The target is a DUF3263 domain-containing protein from unclassified Rathayibacter.

Target sequence: MTAPKNERPPAPTPREMIELEASFPDRSKRLNVDGRLLTHSDVVRERWGLSETRYWERLFHALGYQMQACLDVNPEVTYRLLGVAARRKKSRADRSMAGLA

Starting minibinder sequence: LEGMSREEARREMERIAERIREILGRAKEEARRLGDPELERMVRNIERLLGYYEAEEDLEKKAFRLDFLLLAVRNYENAARAKKAARRAA

In silico complex, binder last:
């Protein structure tokens, strides 16, 4: 019998994700946290134990299903992220068509 | 969609956007009449999303922006309907 695993961090909320994205206007940005320069991926892993891929999946899901909550937090960041989402949707569609050919 | 040229697709999107502008005009009046700050914020967001749609030059990205715009309009309509129902129940 193994000990239960009950120390998993809670999932990020739309507010938390939008606020993080406000701190990272582009991917070259680094945050100084206690004297360490952290990438976006570093922060996401430290806060939620998520890979970058898993974090972005949650963020894009929130933009689609909880768009108003995202807009209420920071409309300008949300508008920017919707542009990123549009580009990502185009890229996924292109890869799907290529896979079918 | 079938047999639709890029020009035809652009015109169809513009027909949809024009309908959205009409809905937005009515939504602005409704939000003001109800005096509801949430609805007024939603109207402002729709206005901004419409501006991003209008400025987008890539046809495929423009279509996705139109989808986001339609979602924002739907969210407004649902919220407005719920608030009007709540006012009637009170």
């Amino acid at each position: 019998m193994t000990a239960p695993k009950n120390e998993r961090p809670p999932a990020p909320t739309p507010r938390e994700m939008i606020e993080l994205e406000a701190s990272f206007p582009d991917r070259s940005k680094r945050l100084n946290v206690d004297g360490r320069l952290l990438t976006h991926s570093d922060v996401v892993r430290e806060r939620w134990g998520l890979s970058e891929t898993r974090y972005w999946e949650r963020l894009f899901h929130a933009l689609g299903y909880q768009m108003q909550a995202c807009l209420d937090v920071n409309p300008e960041v949300t508008y920017r992220l919707l542009g990123v989402a549009a580009r990502r949707k185009k890229s996924r569609a292109d890869r799907s068509m290529a896979g079918l050919a | 969609l079938e047999g639709m040229s890029r020009e035809e697709a652009r015109r169809e999107m513009e027909r949809i956007a024009e309908r959205i502008r009409e809905i937005l005009g009515r939504a602005k009046e409704e939000a003001r009449r109800l005096g509801d700050p949430e609805l007024e914020r939603m109207v402002r967001n729709i206005e901004r999303l419409l501006g991003y749609y209008e400025a987008e030059e890539d046809l495929e990205k423009k279509a996705f922006r139109l989808d986001f715009l339609l979602l924002a309009v739907r969210n407004y309509e649902n919220a407005a309907r719920a608030k009007k129902a709540a006012r009637r129940a009170a």

All structures and binding outcomes here are computed, and none has been checked by experiment.

Characterise the binding outcome of changing Tyr52 to Leu and Leu71 to Gln in the starting binder.

Prediction: Improved binding. In the binder's second helix, Leu52 rests against target Tyr79, as the tyrosine did. In its third helix, Gln71 keeps the contact with target Met67, and its amide hydrogen-bonds to the backbone of target Gly64, which leucine's side chain cannot do. Either change could explain the gain. This candidate becomes the baseline.

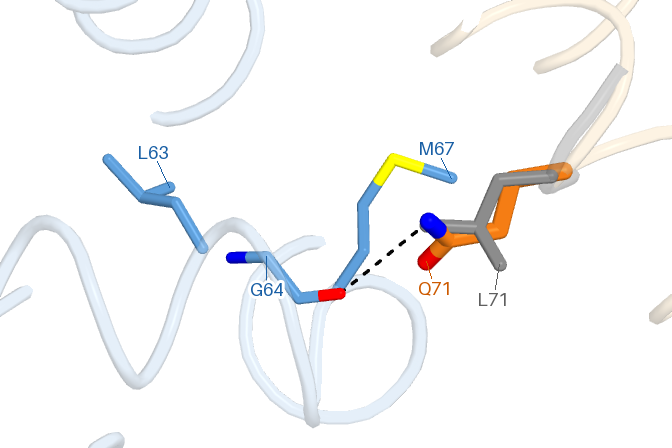
Binder Leu71 to Gln near target Leu63, Gly64 and Met67, with the old side chain gray, the new one orange and target residues blue. In every panel, a dashed line is a polar contact in that particular model; a bond that most other predictions lack is treated as absent in the text.

Which direction does affinity move with binder Phe64 to Glu and Asn75 to Gln?

Prediction: Sharply downward. Phe64, in the third helix, lies against target Ala86, Lys89 and Lys90, while Asn75 only grazes target Met67 and Gln68. The candidate has no reliable bound arrangement. Glutamate might seem suited to lysines, but their hydrocarbon stems may favor a ring, though the Asn75 change could also be responsible. The baseline stays.

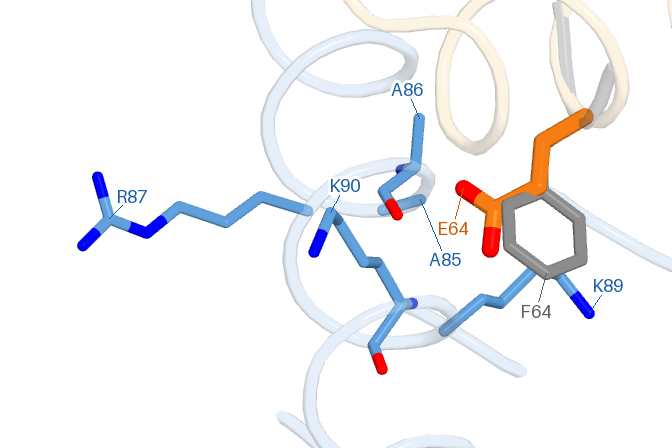
Binder Phe64 to Glu, overlaid on the baseline pose, near target Ala86, Lys89 and Lys90.

Is binder Asp58 to His with Asn75 to Tyr harmful or helpful?

Prediction: Very harmful, apparently. Loop residue Asp58 touches target Lys90, and histidine gives up its complementary negative charge. Tyrosine may also be too bulky beside target Met67 and Gln68. With no dependable complex to inspect, the cause is unresolved. Neither change is kept.

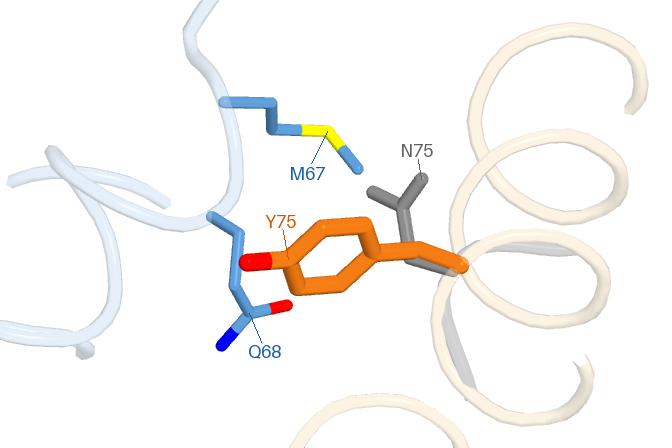
Binder Asn75 to Tyr, overlaid on the baseline pose, near target Met67 and Gln68.

How would you describe the impact of binder Phe68 to Leu on binding?

Prediction: Strongly negative, most likely. From the third helix, Phe68 reaches target Leu82, Ala86 and Lys89. Leucine is also hydrophobic, yet this change alone leaves the binder's placement uncertain, suggesting that the ring's size and flat shape matter. Phe68 stays.

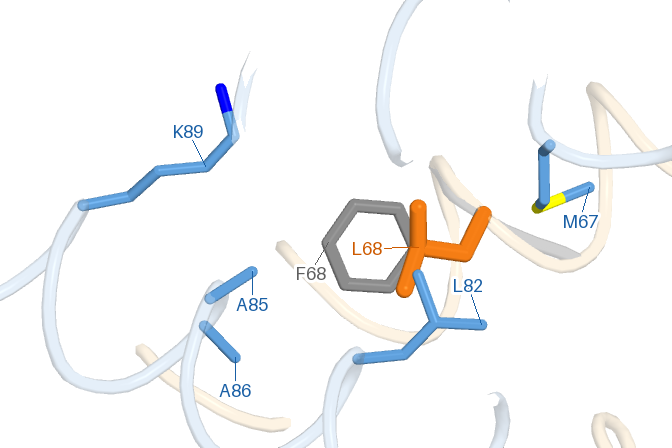
Binder Phe68 to Leu, overlaid on the baseline pose, near target Leu82, Ala86 and Lys89.

Characterise the binding outcome of binder Arg48 to Tyr with Leu49 to Trp.

Prediction: Severely impaired binding. Both original residues lean on target Tyr79 from the second helix, and Arg48 also forms a salt bridge with target Glu76. The candidate cannot be docked convincingly, perhaps because two large rings crowd Tyr79. It is set aside.

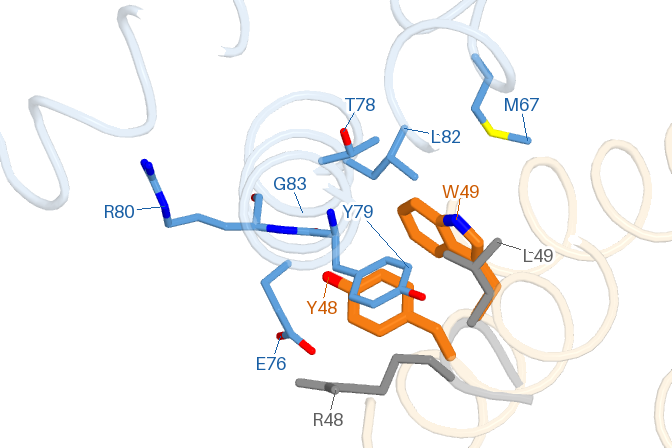
Binder Arg48 to Tyr and Leu49 to Trp, overlaid on the baseline pose, near target Glu76 and Tyr79.

Which direction does affinity move with binder Leu52 to Gly?

Prediction: Steeply downward. Glycine removes the side chain touching target Tyr79, and no trustworthy complex emerges. Tyrosine and leucine both supply that contact, so lost packing is a plausible cause, as is glycine's tendency to loosen helices. Leu52 stays.

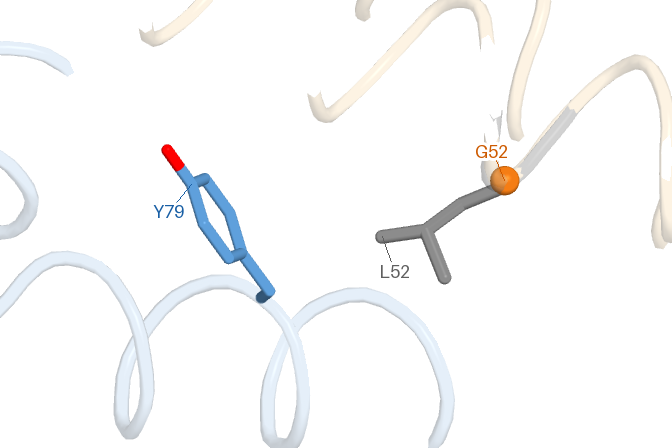
Binder Leu52 to Gly, overlaid on the baseline pose, beside target Tyr79.

Is binder Phe68 to Val with Gln71 to Phe harmful or helpful?

Prediction: Decidedly harmful, apparently. Valine has even less reach toward target Leu82 than leucine, and Phe71 cannot make Gln71's hydrogen bond to target Gly64. The binder finds no clear position. Losing the ring at 68 may be explanation enough, so little is learned about Phe71. The baseline stands.

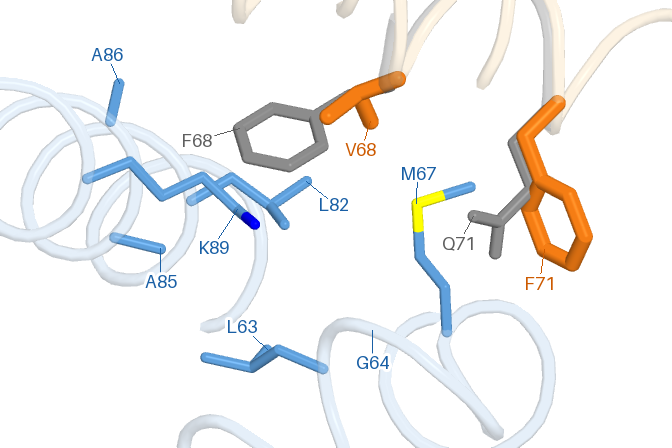
Binder Phe68 to Val and Gln71 to Phe, overlaid on the baseline pose, near target Gly64, Met67 and Leu82.

How would you describe the impact of binder Gly51 to Glu on binding?

Prediction: Positive, most likely. Neither residue makes a consistent contact with the target, so contacts do not explain the gain. Glutamate favors helices more than glycine does and may steady the second helix, which faces target Tyr79. This candidate is the new baseline.

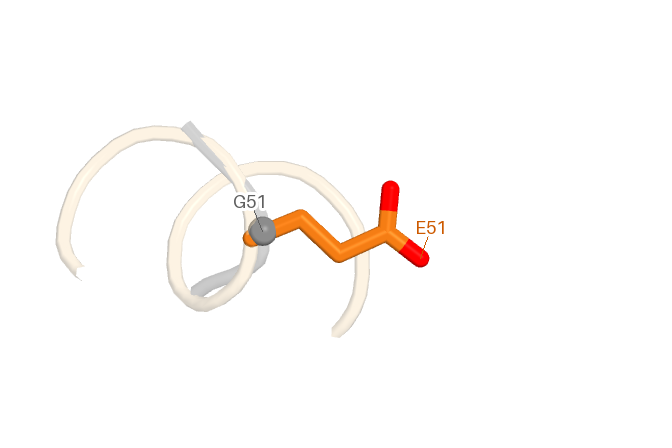
Binder Gly51 to Glu, with no target residue close enough to draw.

Characterise the binding outcome of binder Leu49 to Tyr with Asn75 to Glu.

Prediction: Greatly impaired binding. Tyrosine adds bulk where Leu49 meets target Tyr79, and glutamate puts a longer, charged side chain near target Met67 and Gln68. Either might account for the lack of a credible complex. Both are dropped.

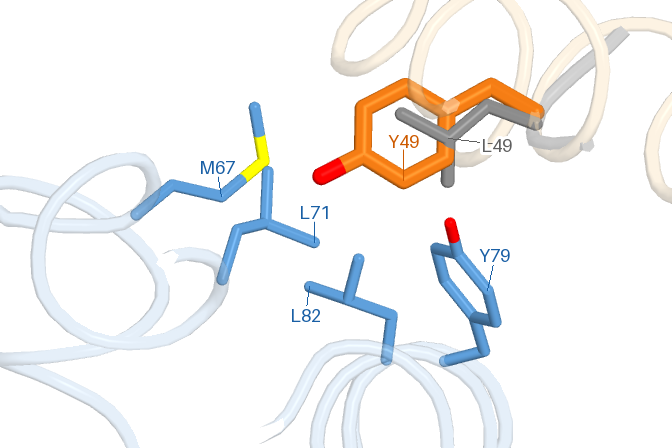
Binder Leu49 to Tyr, overlaid on the baseline pose, near target Met67, Leu71, Tyr79 and Leu82.

Which direction does affinity move with binder Asn45 to Ile and Arg65 to Thr?

Prediction: Far downward. Asn45, in the second helix, touches target Leu71 and hydrogen-bonds to target Tyr79, whereas Arg65 merely brushes target Gly83. The candidate has no well-defined pose. Isoleucine's inability to make that hydrogen bond is a reasonable suspect, although the changes are not tested separately. The baseline holds.

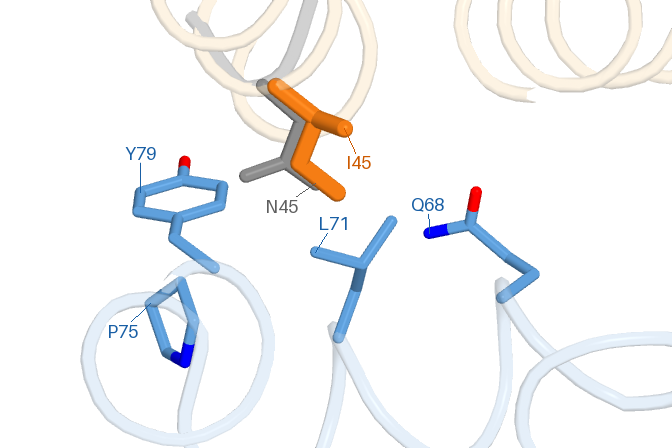
Binder Asn45 to Ile, overlaid on the baseline pose, near target Leu71 and Tyr79.

Is binder Tyr53 to Phe with Lys61 to Ile harmful or helpful?

Prediction: Helpful, apparently. Position 53 has no steady target contact before or after. In the third helix, Ile61 keeps lysine's contacts with target Arg87 and Lys90 but loses the one with Ala86. Removing a positive charge here may ease repulsion, though Phe53 could contribute indirectly. Elsewhere, binder Phe68 gains contact with target Met67, and binder Arg65 comes close to the like-charged target Arg87. Both changes enter the baseline.

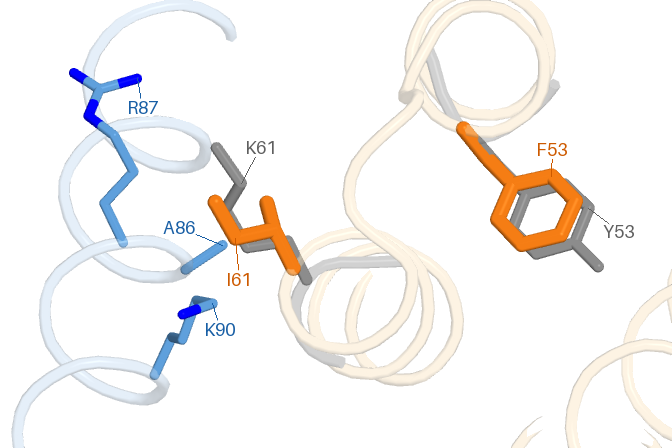
Binder Lys61 to Ile and Tyr53 to Phe, shown with target Ala86, Arg87 and Lys90.

How would you describe the impact of binder Arg48 to Lys on binding?

Prediction: Negligible, most likely. In this baseline, Arg48 rests on target Tyr79 without the earlier salt bridge to target Glu76. Lysine's long stem makes the same contact, which probably explains the tolerance. Arg48 is retained.

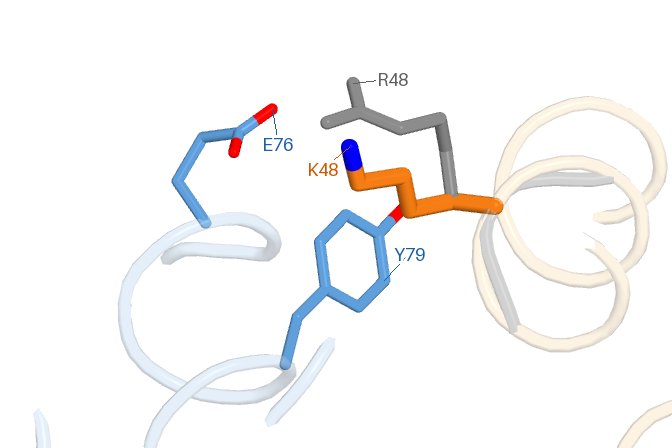
Binder Arg48 to Lys near target Glu76 and Tyr79.

Characterise the binding outcome of binder Phe68 to Leu with Ala72 to Trp.

Prediction: Heavily impaired binding. Phe68 now covers target Met67, Leu82 and Ala85, and Ala72, one turn along the helix, just reaches target Met67. The candidate yields no convincing complex. Leu68 alone was already predicted to be costly, and a large ring nearby evidently does not compensate. Neither change is adopted.

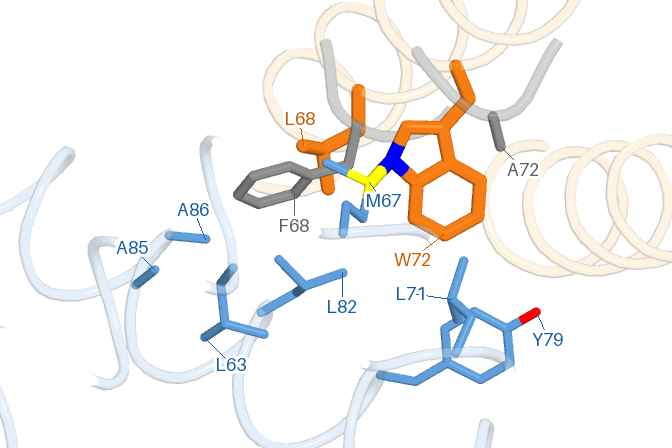
Binder Phe68 to Leu and Ala72 to Trp near target Met67, Leu82 and Ala85.

Which direction does affinity move with binder Arg44 to Met?

Prediction: Nowhere; it stays about level. Both side chains only skim target Tyr79 from the second helix, so the charge here seems to matter little. The baseline keeps Arg44.

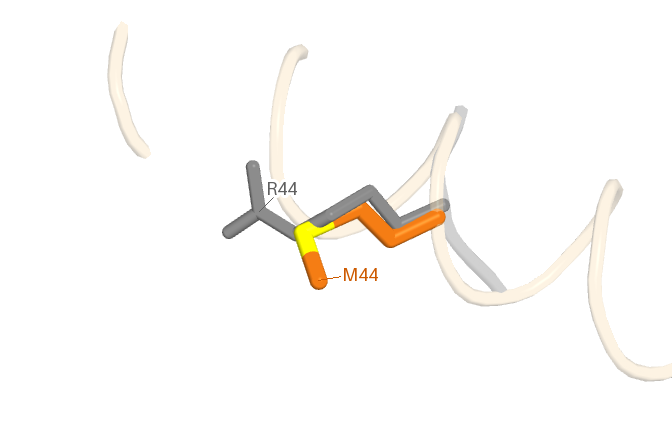
Binder Arg44 to Met, with no target residue close enough to draw.

Is binder Ala72 to Met harmful or helpful?

Prediction: Highly harmful, apparently. Alanine's light touch on target Met67 might suggest room to fill, but methionine alone leaves the complex poorly defined. A small side chain probably lets the helices approach closely, which also fits the result with tryptophan. Ala72 stays.

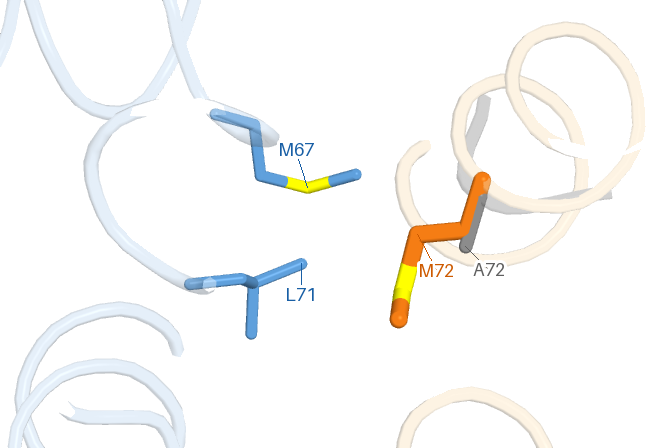
Binder Ala72 to Met, overlaid on the baseline pose, near target Met67 and Leu71.

How would you describe the impact of binder Glu60 to Arg on binding?

Prediction: Negligible, most likely. From the third helix, both residues touch target Lys90, and arginine adds a salt bridge to target Asp94. That gain may be offset by placing a positive charge beside the lysine. Glu60 is kept.

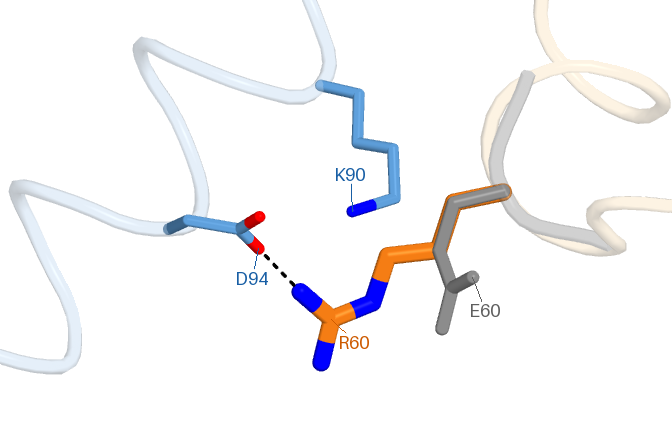
Binder Glu60 to Arg near target Lys90 and Asp94.

Characterise the binding outcome of binder Phe64 to Leu with Ala72 to Gln.

Prediction: Badly impaired binding. Leucine offers less surface to target Ala86, Lys89 and Lys90, while glutamine enlarges position 72 beside target Met67. No reliable pose results. Crowding at 72 could suffice, so the need for a ring at 64 remains unproven. The baseline is unchanged.

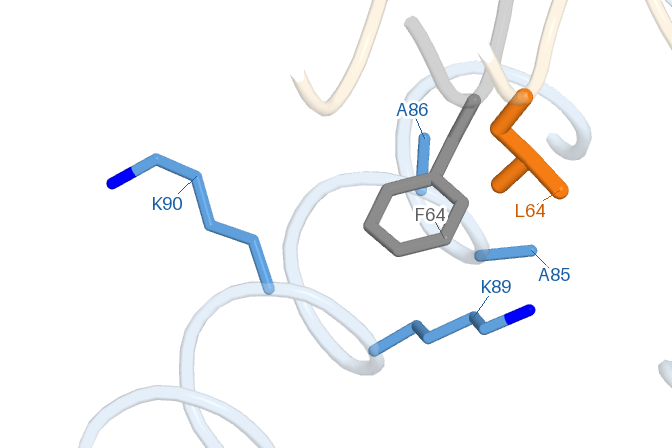
Binder Phe64 to Leu near target Ala85, Ala86, Lys89 and Lys90.

The best design overall carries Gly51 to Glu, Tyr52 to Leu, Tyr53 to Phe, Lys61 to Ile and Leu71 to Gln. It is predicted to bind far better than the start, with a confidently modelled interface.

Final sequence: LEGMSREEARREMERIAERIREILGRAKEEARRLGDPELERMVRNIERLLELFEAEEDLEIKAFRLDFLLQAVRNYENAARAKKAARRAA

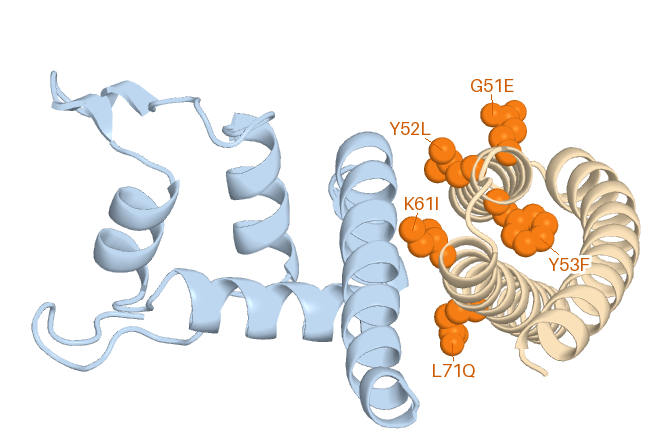
The final complex, with the target pale blue, the binder pale orange and side chains that differ from the start as orange spheres.

Against this target, the predictions favor a binder whose second helix surrounds target Tyr79 with a hydrogen-bonding Asn45, a long side chain at 48 and leucines at 49 and 52. Along the third helix, they favor the Phe68 ring over target Met67, Leu82 and Ala85, and a small Ala72 near Met67. The best design also sets Phe64 against target Ala86, Lys89 and Lys90, and uncharged Ile61 against Arg87 and Lys90. Its Gln71 touches target Met67, though the earlier backbone hydrogen bond is no longer seen, and its Asn75 hydrogen-bonds to target Gln68. Support for binder positions 45, 49, 61, 64, 71 and 75 comes only from paired changes.

Binder positions 44 and 60 appear tolerant, and a new salt bridge need not bring a predicted gain. The clearest things to avoid are shrinking Phe68, enlarging Ala72 and placing glycine at 51 or 52 in the second helix.